How can a small protein cover exposed hydrophobic side chains while also satisfying the charged and polar groups among them? That was the problem posed by a site on acylphosphatase from Bacillaceae, where phenylalanines and a methionine lay beside arginines, glutamines and a glycine-rich loop.

The target had this sequence: MKYVRIHVRGRVQGVGFRFFTQQLAMEHHVFGWVRNEDDGSVLIEATADDQDMKNFITQIKQGPSRFAKVQEADVTKLKGDPGFTSFGIKG

The starting design was a 74-residue minibinder: MTEEEKIYLILIKVGEAVDSNDEAEKTGDKEKIAKNRKIFREAIEALKEIKRKSKSPKVRLKAKRAIYLIKQYL

This is the structural model for those sequences.
């Protein structure tokens, strides 16, 4: 199991990015949450098996459309098990 | 346009409506909330039609997942 924080910067708010992330998480069996940050970035915390996490991060970096541009995605490995059982939008 | 492209376009519109709805709930804009709920319902109906007509198991599963998630905003 991997537990990560992904901090996404670019044109990522108001363009459906959080819903895209939720769809993608369901497809790759990723659990956690996604949230808009006040500075215009998007923050994700996620848990998954190694291969699912790799595929998820790859797809996040590609973004959902030409109107959503991911310019930077900082991935930080976290320790512990947060116990996520679903993937939700926090705001 | 392929079935997958149709689903993709529906999901882009839904994603924008989810963001719009989040803002509308913060400001108490009931008219925009109602408009976004209509978008969600129409998206579900369009996805149901794609799911019903498609012969691709992958397309049908993608539509099923999308319907499930959109219903959570209603």
């Amino acid at each position: 199991m991997k537990y990560v924080r992904i901090h996404v910067r670019g044109r990522v708010q108001g363009v459906g990015f959080r819903f895209f992330t939720q769809q993608l998480a369901m497809e790759h069996h990723v659990f956690g949450w996604v949230r808009n940050e006040d500075d215009g970035s998007v923050l994700i915390e996620a848990t998954a098996d190694d291969q699912d996490m790799k595929n998820f991060i790859t797809q996040i970096k590609q973004g959902p459309s030409r109107f959503a541009k991911v310019q930077e995605a900082d991935v930080t490995k976290l320790k512990g098990d947060p116990g996520f059982t679903s993937f939700g939008i926090k705001g | 346009m392929t079935e997958e492209e149709k689903i993709y376009l529906i999901l882009i519109k839904v994603g924008e409506a989810v963001d719009s709805n989040d803002e509308a709930e913060k400001t108490g804009d009931k008219e925009k909330i109602a408009k976004n709920r209509k978008i969600f319902r129409e998206a579900i109906e369009a996805l149901k039609e794609i799911k019903r007509k498609s012969k691709s198991p992958k397309v049908r599963l993608k539509a099923k997942r999308a319907i499930y998630l959109i219903k959570q905003y209603l």

Its first and third helices faced the target. Every structure and change in binding described here was computed, and none was checked by experiment.

We began with L11V, in the binder's first helix, where leucine rested against the target's F19. The mutant was predicted to bind about as strongly as the starting design, which remained the running best. Valine still reached F19, although binder V18 lost touch with that ring.

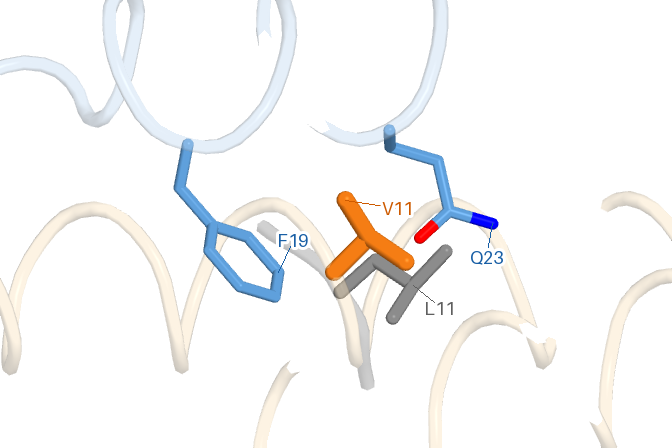
L11V is shown with target F19 and Q23, with the old side chain gray, the new one orange and target residues blue. In every panel, a dashed line is a polar contact in that particular model; only those that persist from model to model count as bonds in the text.

Y73H changed a third-helix tyrosine that lay against target F19 and hydrogen-bonded to Q22. Carrying it, the binder formed a stronger predicted interaction and became the running best. Histidine only grazed target F19, Q22 and I89, so the contacts did not explain the gain.

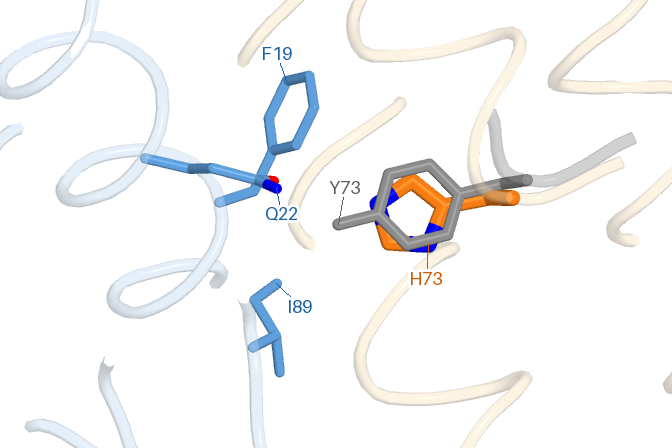
Y73H is shown with target F19, Q22 and I89.

G15A+R65K replaced a first-helix glycine that brushed target G16 and F19, and a third-helix arginine lying against M26. Predicted affinity rose, and both substitutions were kept. Alanine nestled against target F19 and F20, while lysine retained M26 and added a salt bridge to E27. Either could have helped, as could alanine's greater preference for a helix.

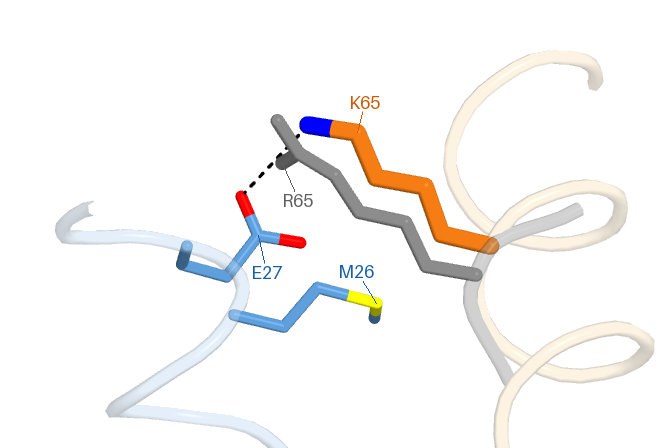
R65K is shown with target M26 and E27.

L69I altered a third-helix leucine seated against target F19, Q22 and Q23. When it was modeled, the complex was greatly destabilized, so leucine stayed. Isoleucine kept those neighbors and added M26, but binder K65 lost its salt bridge to target E27. Branching nearer the backbone may have shifted how the helix sat.

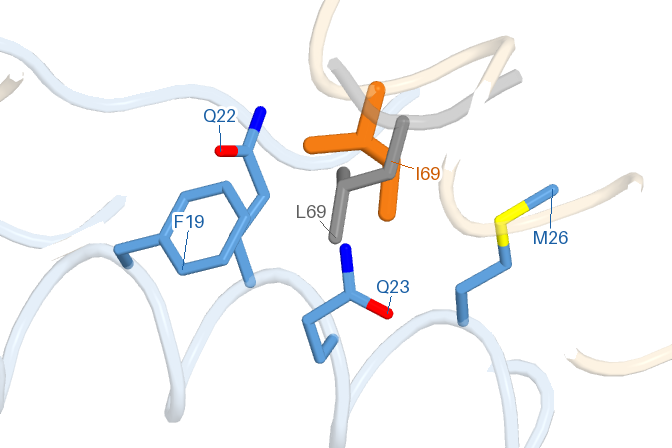
L69I is shown with target F19, Q22, Q23 and M26.

A15T changed the alanine facing target F19 and F20. This mutant was predicted to bind far less strongly than the running best and was dropped. It could not be placed reliably on the target. Plausibly, a space that suited a methyl group could not accept a branched, partly polar side chain.

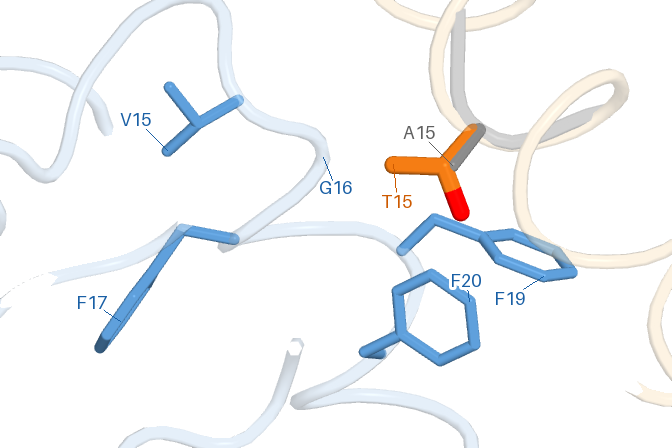
A15T is laid onto the earlier design's pose, with target V15, G16, F17, F19 and F20.

V14L+D22P changed two first-helix residues, a valine touching target F19 and an aspartate that paired with R18 and touched G91. With these, the binder's predicted interaction was far weaker, and neither was kept. No trustworthy arrangement of the complex emerged. Proline, lacking a backbone amide hydrogen, may have disrupted the helix, but the larger leucine could also have contributed.

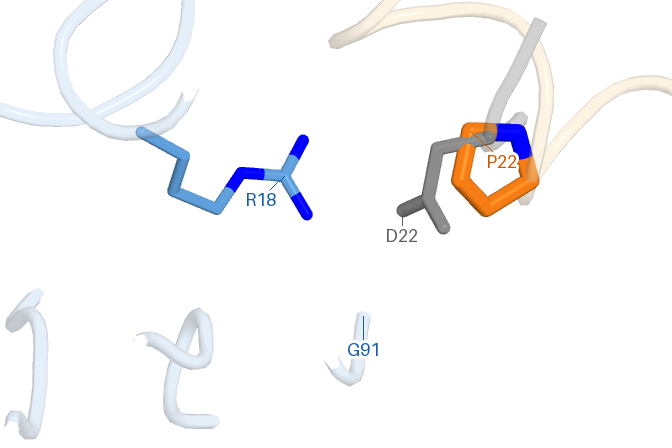
D22P is shown with target R18 and G91.

L9F+D22E replaced that same aspartate and a first-helix leucine that skimmed target R66. Predicted affinity stayed about level, and the running best stood. Glutamate preserved the salt bridge to target R18 and the contact with G91, while phenylalanine found no lasting partner, suggesting that little of importance had changed.

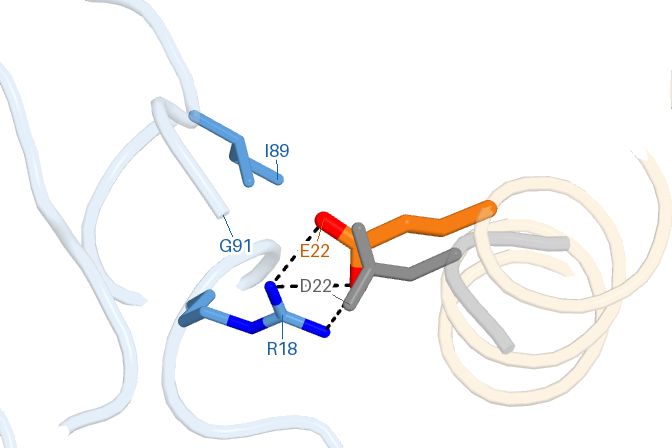
D22E is shown with target R18, I89 and G91.

V18F enlarged another first-helix valine resting on target F19. The modeled complex was destabilized, and valine stayed. The new ring lay against target R18 and I89 instead, and binder K65 lost its salt bridge. It was probably too large for the valine's place.

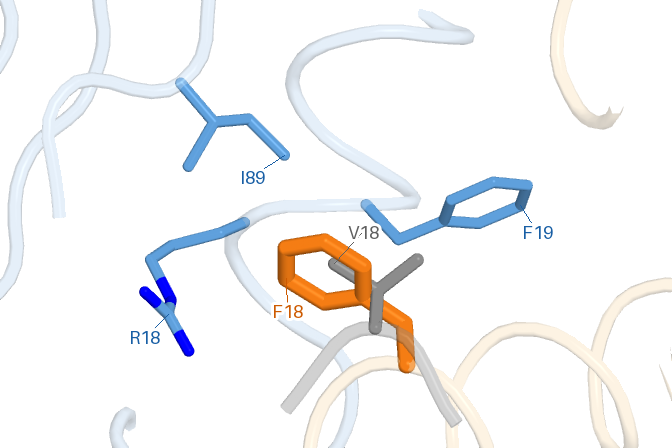
V18F is shown with target R18, F19 and I89.

Y8D+V14L revisited binder V14, beside target F19, and replaced a first-helix tyrosine that touched target F20 and R66 and hydrogen-bonded to the R66 backbone. The mutant was predicted to bind far less strongly and was set aside. Aspartate made no persistent contact, whereas leucine still met F19. Losing the tyrosine's packing may have mattered, but V14L was never tested alone.

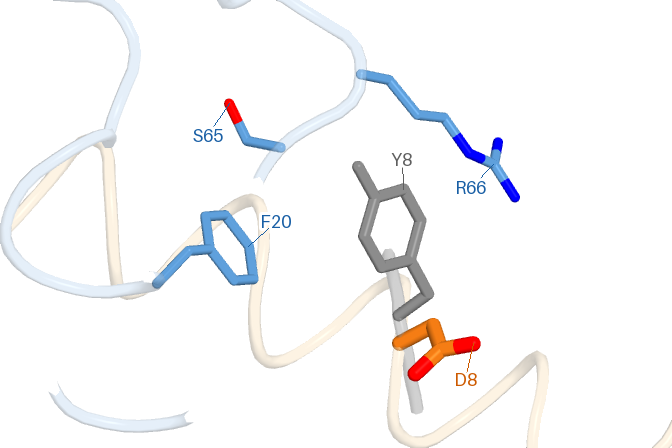
Y8D is shown with target F20, S65 and R66.

D22S replaced the aspartate that paired with target R18 and touched G91. Carrying serine, the binder formed a stronger predicted interaction and became the running best. A hydrogen bond to R18 took the place of the salt bridge. Perhaps a small neutral group cost less to strip of water, especially with binder D19 already supplying a countercharge.

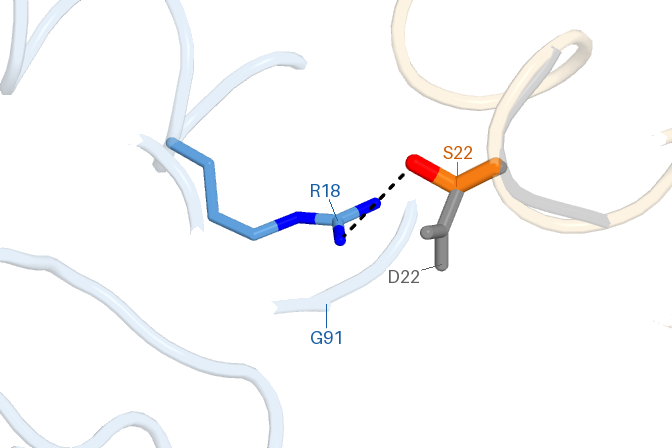
D22S is shown with target R18 and G91.

K65Y+Y68L changed two third-helix residues, a lysine lying on target M26 and a tyrosine just reaching it. Predicted affinity fell, and both substitutions were discarded. The new tyrosine kept the M26 contact, but leucine made no stable one. Binder K62 paired with target E27, while binder S22 lost its hydrogen bond. The cost could not be assigned to either substitution.

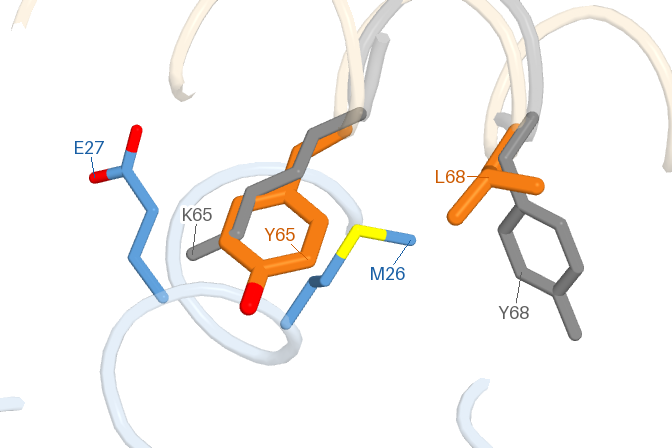
K65Y+Y68L is shown with target M26 and E27.

I12V+E16F, in the first helix, replaced an isoleucine touching target F67 and a glutamate with no regular partner. When the pair was modeled, the complex was stabilized, and both were carried forward. Valine met target F20 and F67, phenylalanine covered target V15 and F67, and binder A15 gained contact with target G16. Together they probably buried more hydrophobic surface.

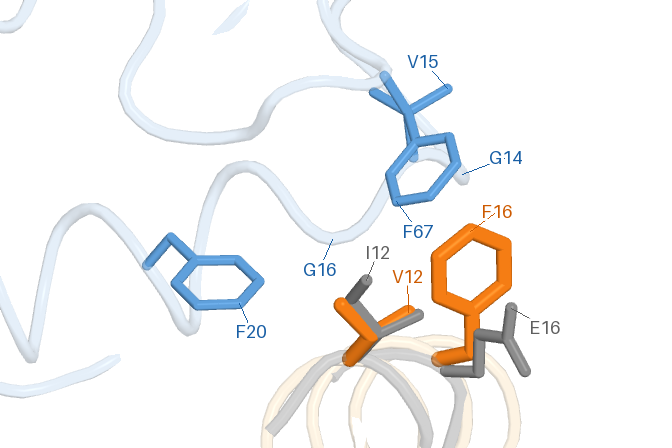
I12V+E16F is shown with target G14, V15, G16, F20 and F67.

L11P+K65R changed the leucine now touching target F19 and F20, and the lysine engaging M26 and E27. The mutant was predicted to bind less strongly than the running best and was not kept. Proline retained only F20, and arginine only M26. Helix strain, reduced packing and the missing salt bridge were all possible causes.

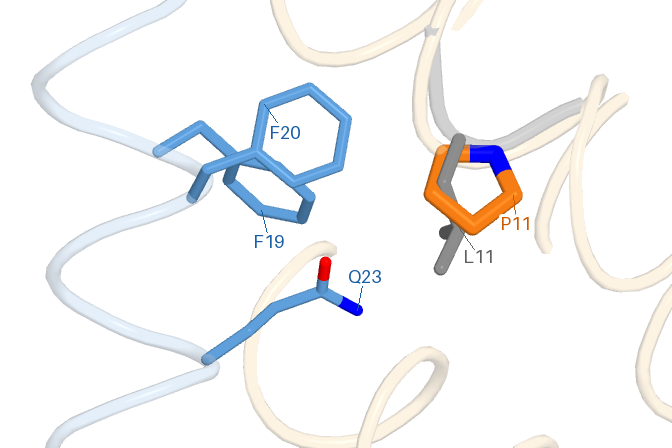
L11P is shown with target F19, F20 and Q23.

L69F returned to the leucine against target F19, Q22 and Q23. With phenylalanine there, the binder's predicted interaction was far weaker, and leucine remained. The ring touched only target Q22 and M26. Binder V18 and H73 also lost contact with target F19, and the K65 salt bridge disappeared, suggesting that the bulk displaced its neighbors.

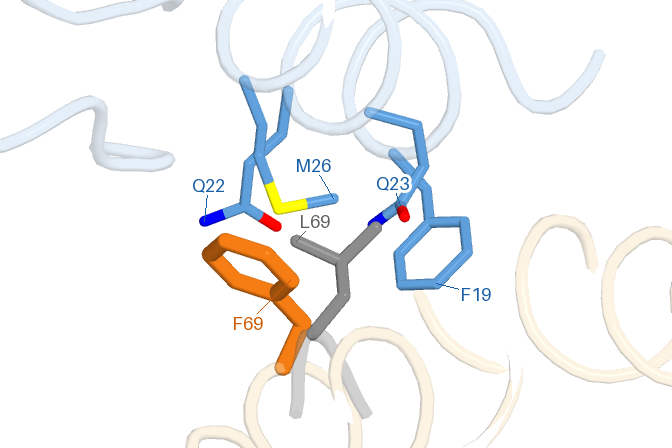
L69F is shown with target F19, Q22, Q23 and M26.

L69W put a still larger ring in place of the same leucine. Predicted affinity fell sharply, leaving the running best unchanged. Tryptophan met target Q23 and M26 but missed F19 and Q22, and binder K65 again lost its salt bridge. The position seemed to select for shape as well as hydrophobicity.

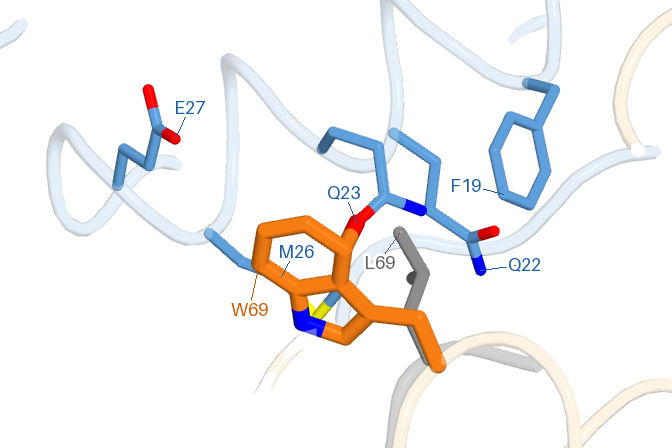
L69W is shown with target F19, Q22, Q23, M26 and E27.

Y8E+S22D replaced the tyrosine against target F20 and R66, and the serine hydrogen-bonded to R18. The modeled complex was about as stable as before, and the pair was not adopted. Glutamate formed a salt bridge with target R66, and aspartate with R18. Since serine had earlier outperformed aspartate, the new pairing with R66 may have offset that reversal.

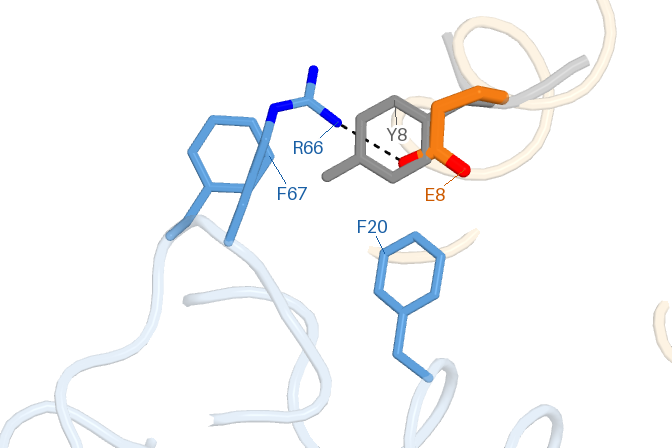
Y8E is shown with target F20, R66 and F67.

The best design overall therefore carried I12V+G15A+E16F+D22S+R65K+Y73H, and it was predicted to bind far more strongly than the start, in a confidently modeled complex.

Its sequence was: MTEEEKIYLILVKVAFAVDSNSEAEKTGDKEKIAKNRKIFREAIEALKEIKRKSKSPKVRLKAKKAIYLIKQHL

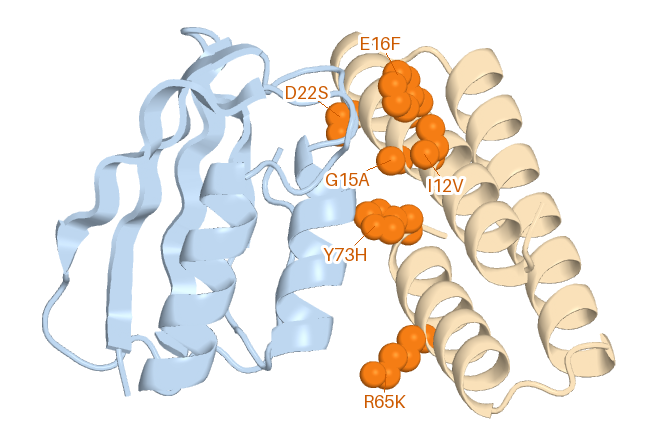
The whole final complex is shown with the target pale blue, the binder pale orange and the side chains that differ from the start as orange spheres.

So what did this target want? The predictions favored closely fitted hydrophobic side chains around its F19 and F20, supplied by binder L11, V14, A15, V18 and L69, with binder V12 and F16 extending the cover to target F67 and V15. Binder position 11 tolerated valine, and position 8 could meet target R66 with tyrosine or, apparently, glutamate.

Around that core, the favored design placed polar partners. Binder D19, never varied, hydrogen-bonded to the backbone of target V15 and G16 and paired with R18, while a neutral serine at position 22 served that same arginine. Binder K65 paired with target E27, and binder Q72 and H73 hydrogen-bonded to target Q22, with the histidine also resting on F19 and I89.

The predictions argued against isoleucine or large aromatic rings at binder position 69, threonine at 15 and phenylalanine at 18. Less certainly, since they came only in pairs, they disfavored prolines in the first helix, leucine at 14 and aspartate at 8. Near target F19, they favored a matching shape over added bulk.